The starting design was a helical minibinder of 66 residues, directed at a SWIM zinc finger protein from Actinoplanes, or possibly one domain of it.

Target sequence: MAVLIDVAAFRGSVPAEITEAAERLLDLGDVADPEPVGGGARAVVTDGASRFEPWVGVVDRAFTGDCDCPADPGDDGLCVHAVAVALAAFEDGIRFAAAGIPHGEDTTEPGRADLRRAAEALDPRELTGLVIEQALRDPLFAARLLDAGAERSGD

Starting design: SRRRAMSYMAFIFFLEEQVRELEASGDDPELLREAQEMLRENQAALAEAIAEDPEIRKMWEAKRAA

Folding the sequences together gives this model.
Amino acid sequence: MAVLIDVAAFRGSVPAEITEAAERLLDLGDVADPEPVGGGARAVVTDGASRFEPWVGVVDRAFTGDCDCPADPGDDGLCVHAVAVALAAFEDGIRFAAAGIPHGEDTTEPGRADLRRAAEALDPRELTGLVIEQALRDPLFAARLLDAGAERSGD
Amino acid sequence: SRRRAMSYMAFIFFLEEQVRELEASGDDPELLREAQEMLRENQAALAEAIAEDPEIRKMWEAKRAA
């Protein structure tokens, strides 16, 4: 039992020009059926020749997106693909709790907001240590870590 | 950021309406308390954003007047 944000509140949180672009993707049928994930929604979005898998949800009292497109603003808002997923989610009856992760729904797994809060409480040295320990246990994670590090250094 | 502040503003408008409806109905006092708490949290988040970027105050005043 949680306060659920309606589509009008969502539209008020997004600049109109981005909403209009997202509606064009919906009109073209380029947004697959959204799935509820981690207190938000995720779907495959086709944009021209490209295919993206944005997530959208409520994090720290604001709509937040996580998209693999090059225009993803990160924590500074929503890309057009994340907005399209949110609009599709509202049409399909998927709900966004104002507090983020749904309260009392028998989940024992942490959500994105919980993990962000925990990571932000650590200093950089503590966080680096955890990342290294995980990379030593998981070769796929290690490969992603090395890739991300090389990309930042410009190698 | 200004984009996050847009969410705070939209959530405040929505939560204000929810509180009015829940107070009028009286049917769900637990949900009323939750909505009131979230309203206070969003107001606090907006106040922090305004302190860091006064242009957000102009945005807020414009939305309230509309």

The binder's first helix lay across the target, with R3 against target D76, and R4 and S7 hydrogen bonding to a stretch of strand and loop. Binder F11 met target I5, V58, R61 and F63, while F14 rested on target residues 3 to 6 and A9. The second helix reached the target's N-terminus, A98, A99 and R61. All structures and outcomes here came from computational prediction, not measurement, and real binding may differ.

The first variant combined M to L at position 6 with N to D at position 42, and predicted binding rose sharply. Binder L6, in the first helix, kept the methionine's contacts with target S13 and P15 but not V14. In the second helix, N42 had only leaned against target R61, whereas D42 formed a salt bridge with it. Charge pairing was a plausible source of the gain, though either mutation could have contributed. Both were carried forward.

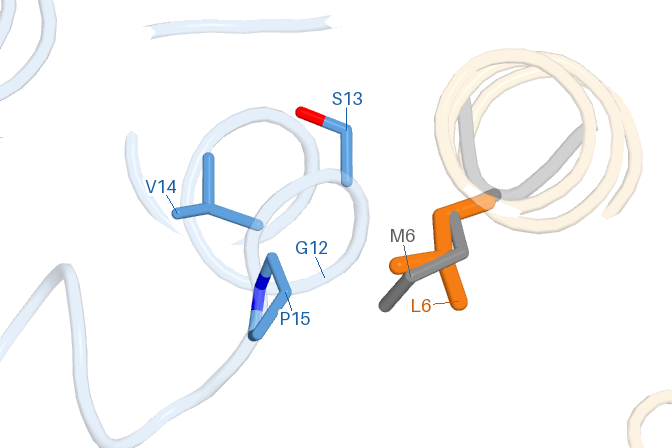
M to L at position 6 beside target S13, V14 and P15, with the old side chain gray, the new one orange and target residues blue. Throughout, dashed lines are the polar contacts of just the one model drawn; the text goes by what most predictions agree on, which may be fewer bonds.

Next, F to I at position 11 with M to N at position 38 greatly lowered predicted binding. Of the phenylalanine's partners, I11 retained only target I5. In the second helix, M38 had touched target V3, R61, A98 and A99, but N38 just grazed A99. Nonpolar contact shrank at both positions, so neither could be singled out, and the pair was dropped.

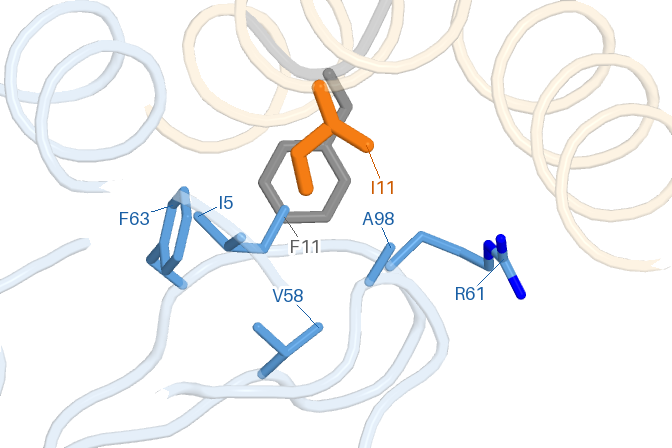
F to I at position 11, with target I5, V58, R61 and F63.

R to K at position 3 was evaluated with S to L at position 7, and the prediction was strongly unfavorable. Binder R3 had lain against target D76 and G77, while S7 had touched A62 and hydrogen bonded to the F63 backbone. The variant could not be placed reliably and was discarded. Leucine lacks a hydroxyl and needs more room, which might explain this, although the lysine's part was unknown.

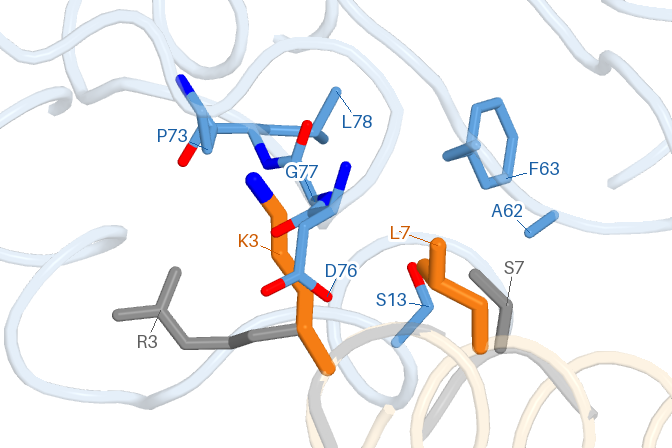
R to K at position 3 and S to L at position 7, laid onto the earlier pose near target A62, F63 and D76.

With R to N at position 3, predicted binding went up. Where the arginine had rested against the target's D76 and G77 loop, the asparagine hydrogen bonded to the D76 backbone. A short amide apparently suited this loop better than a long cation, despite the nearby acid. N3 joined the best design so far.

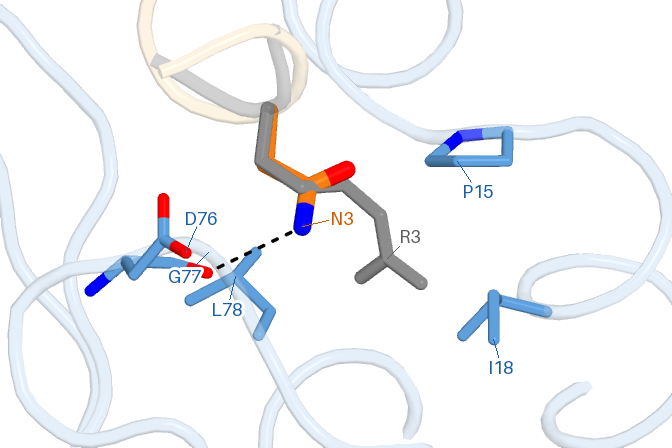
R to N at position 3, beside target D76 and G77.

On its own, F to I at position 11 weakened predicted binding severely. The isoleucine only brushed target I5, R61 and F63, and no longer reached V58. Hydrophobicity was evidently not enough: a short, branched side chain probably could not fill the space the flat ring had occupied. F11 stayed.

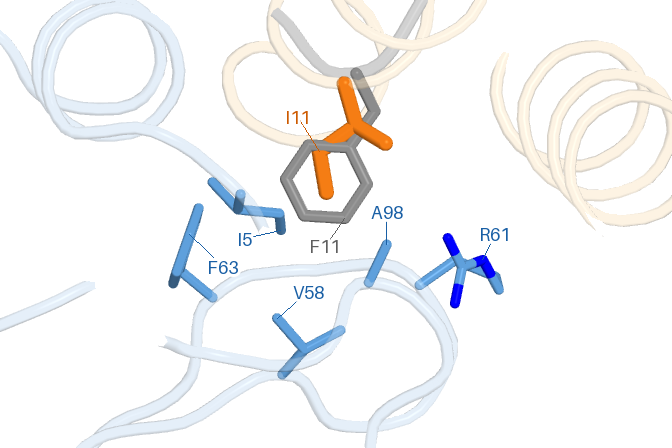
F to I at position 11, among target I5, V58, R61 and F63.

E to S at position 41 was assessed with D to Q at position 42, and the predicted effect was neutral. Binder E41 had scarcely reached target R61, whereas S41 hydrogen bonded to it through the binder's backbone. Q42 gave up the salt bridge but lay against R61 and bonded to its backbone. The new bonds may have offset the lost charge pair. The best design so far was unchanged.

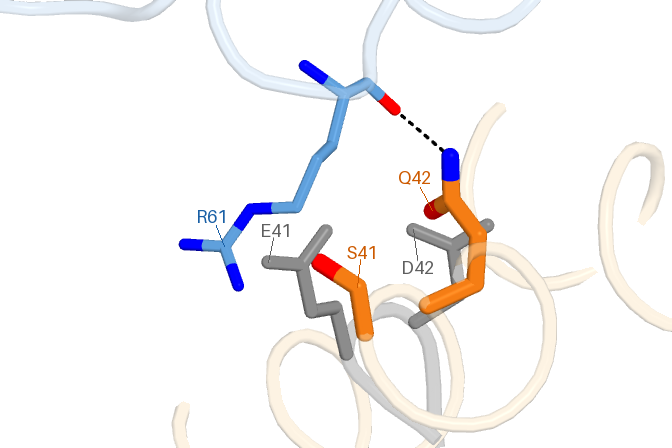
E to S at position 41 and D to Q at position 42, beside target R61.

For A to S at position 10 with M to N at position 38, computed binding improved. Binder S10, in the first helix, kept the alanine's contact with target G12, lost S13 and added a hydrogen bond to the A9 backbone. N38 exchanged the methionine's packing for hydrogen bonds to target R61 and the A99 backbone. The same asparagine had made almost no contact alongside I11, so its fit may have depended on its neighbors. Both mutations were kept, with the credit undivided.

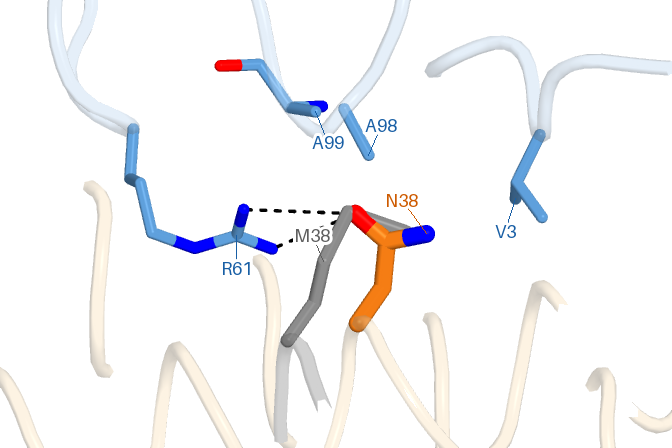
M to N at position 38, with target V3, R61, A98 and A99.

Changing R to K at position 4 and E to W at position 41 reduced predicted binding. Binder R4 had hydrogen bonded to target T64 and the backbones of V59, D60 and D75. Lysine, lacking the broad guanidinium group, kept only a contact with A62. W41 lay against target R61 as the glutamate had, while binder N38 lost its backbone bond to that arginine. Either mutation could have been costly, and neither was retained.

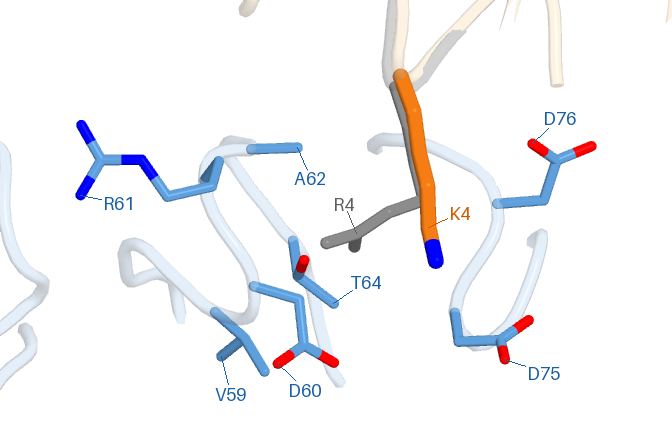
R to K at position 4, with target V59, D60, A62, T64 and D75.

F to H at position 14 and L to D at position 15 were tested together, and the computed verdict was heavily unfavorable. These first-helix residues had covered the target's N-terminal segment, F14 over L4, I5, D6 and A9, and L15 against V3. No dependable arrangement emerged for the variant, which was rejected. Polar groups, especially a carboxylate, were probably poor partners for this largely nonpolar surface.

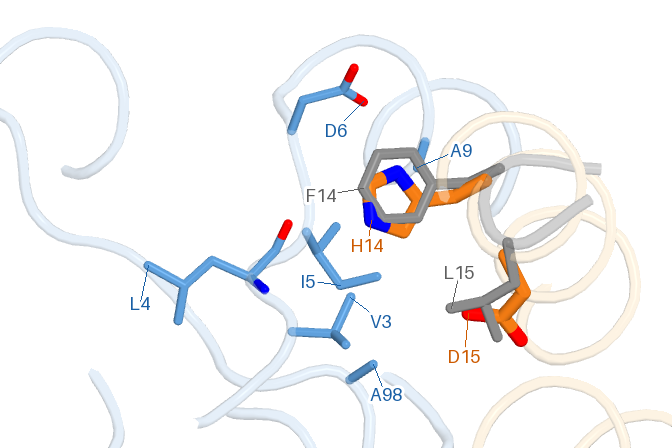
F to H at position 14 and L to D at position 15, laid onto the earlier pose by target V3, L4, I5 and A9.

After E to L at position 41, expected binding stayed about level. Leucine rested against target R61 just as glutamate had, suggesting that the charge here contributed little. Binder L15 lost contact with target V3, and N38 its bond to A99, without evident cost. The mutation was not adopted.

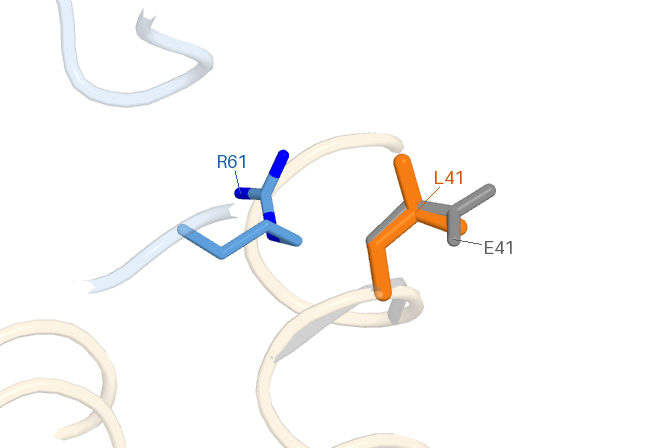
E to L at position 41, next to target R61.

N to Y at position 3 lowered predicted binding. The tyrosine spread over target P15, D76 and G77, but the asparagine's bond to the D76 backbone disappeared, as did the bond from binder S1 to D76. As with the original arginine, a larger side chain seemed to offer less than a well-placed hydrogen bond. N3 remained.

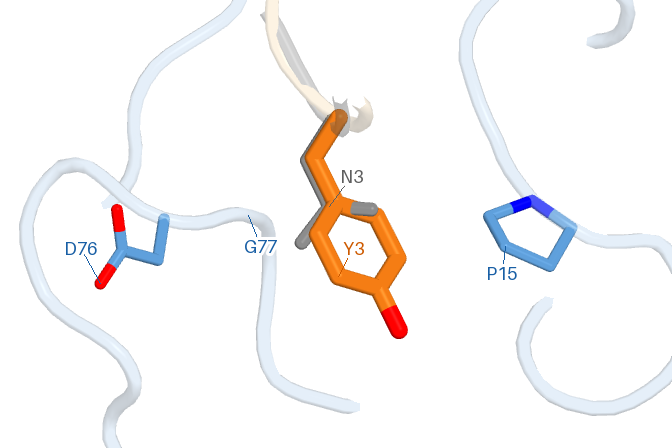
N to Y at position 3, with target P15, D76 and G77.

The evaluation of S to W at position 7 with N to W at position 38 predicted a large loss. Binder S7 had bonded to the target's F63 backbone, and N38 to R61 and A99. With bulky indoles at both sites, the variant's position on the target became uncertain, and it was set aside. Crowding was a reasonable suspicion, consistent with the earlier leucine at position 7, but neither tryptophan was tested alone.

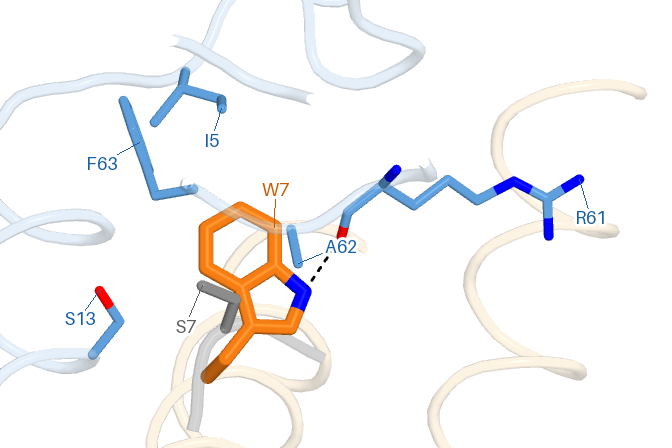
S to W at position 7, near target S13, A62 and F63.

With R to K at position 4 and E to A at position 34, predicted binding hardly moved. K4 again lost the arginine's hydrogen bonds and touched only target A62. In the second helix, A34 met target M1 where E34 had met V3. Unless the alanine compensated, the R4 bonds mattered less than their appearance suggested, and W41 may have caused the earlier decline. The best design so far stood.

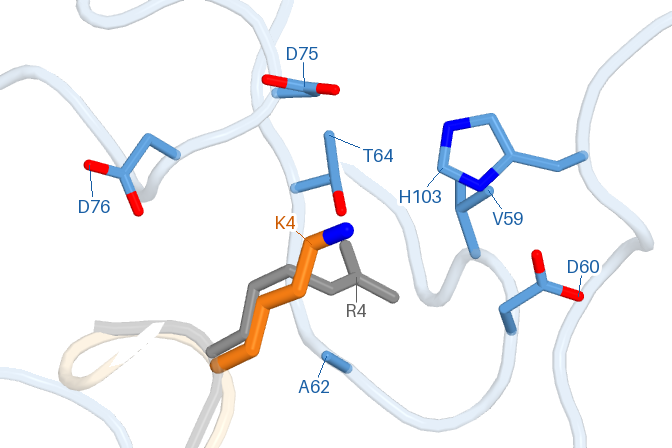
R to K at position 4, with target V59, D60, A62, T64 and D75.

F to E at position 11 cut predicted binding drastically. The ring had by then been nestled among target I5, V58, F63 and A98, and the glutamate variant found no convincing placement. Burying a charge among nonpolar residues is expensive, and glutamate, like isoleucine, probably could not replace the ring's shape. F11 was retained.

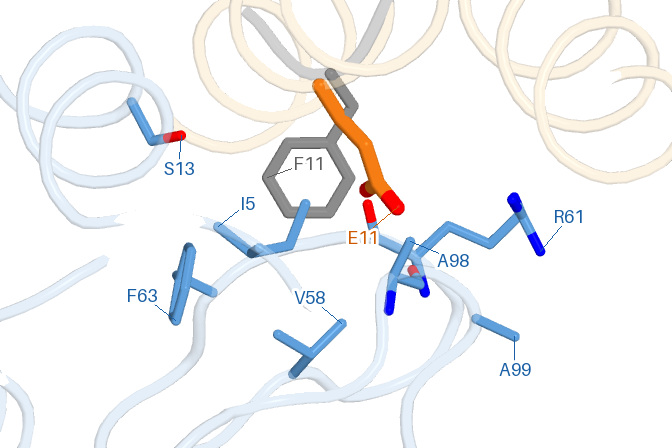
F to E at position 11, laid onto the earlier pose among target I5, V58, F63 and A98.

N for F was not carried by any partner mutation in the next variant: F to N at position 14, alone, was predicted to be very unfavorable. With the ring gone from target L4, I5, D6 and A9, the complex could not be modelled with confidence. A small amide presumably left this surface poorly covered, and the result suggested that the earlier histidine could have been harmful even without D15. F14 was kept.

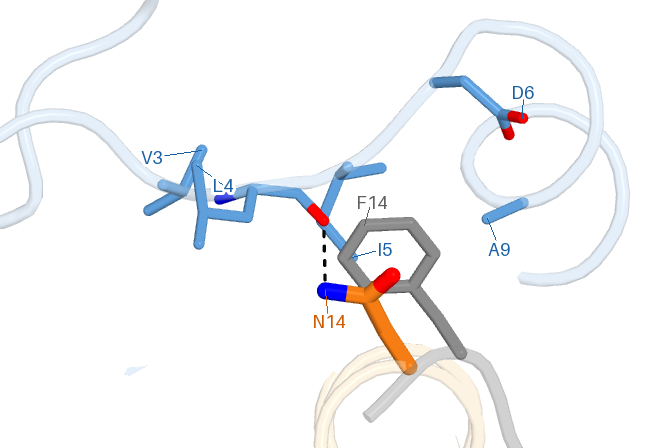
F to N at position 14, by target L4, I5, D6 and A9.

For S to L at position 1 with D to N at position 42, predicted binding went down. At the binder's N-terminus, S1 had touched and hydrogen bonded to target D76, whereas L1 bonded only through its backbone. N42 lay against target R61 without the salt bridge or the backbone bond that Q42 had made. Both mutations removed a polar side-chain interaction, so the cause remained ambiguous, and neither was kept.

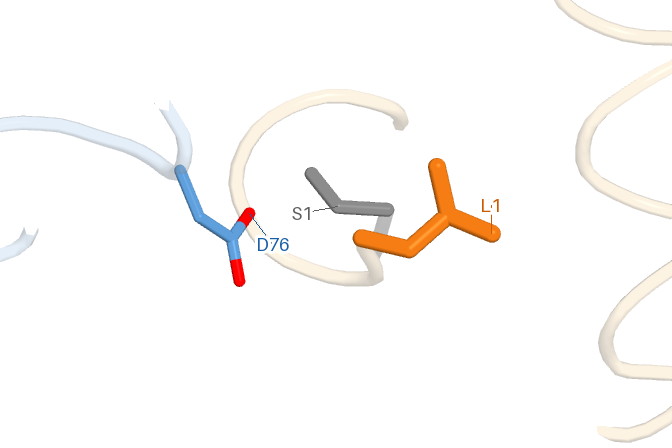
S to L at position 1, beside target D76.

The best design overall, predicted to bind far better than the start, carried R to N at position 3, M to L at position 6, A to S at position 10, M to N at position 38 and N to D at position 42. Its interface was modelled with confidence.

Final design: SRNRALSYMSFIFFLEEQVRELEASGDDPELLREAQENLREDQAALAEAIAEDPEIRKMWEAKRAA

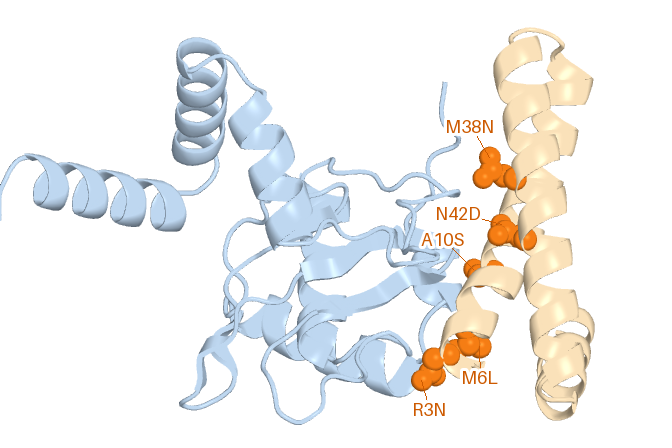
The whole final complex, with the target pale blue, the binder pale orange and the side chains that differ from the start as orange spheres.

Taken together, the predictions favored a nonpolar center with polar contacts around it. The clearest preferences were for binder F11, against target I5, V58, F63 and A98, and F14, over the target's N-terminal segment. Smaller or polar replacements were the changes to avoid there. At position 3, an asparagine bonded to the target's D76 backbone was preferred to arginine or tyrosine.

The remaining preferences rested mainly on paired mutations. They favored a small serine at position 7, with no added bulk near target F63, along with L6 and S10 beside the target's short helix. Target R61 appeared best served by polar partners, namely N38 and either D42 or, alongside S41, Q42. Binder positions 4, 34 and 41 accepted some substitutions with little predicted change, although lysine at 4 combined with tryptophan at 41 was disfavored.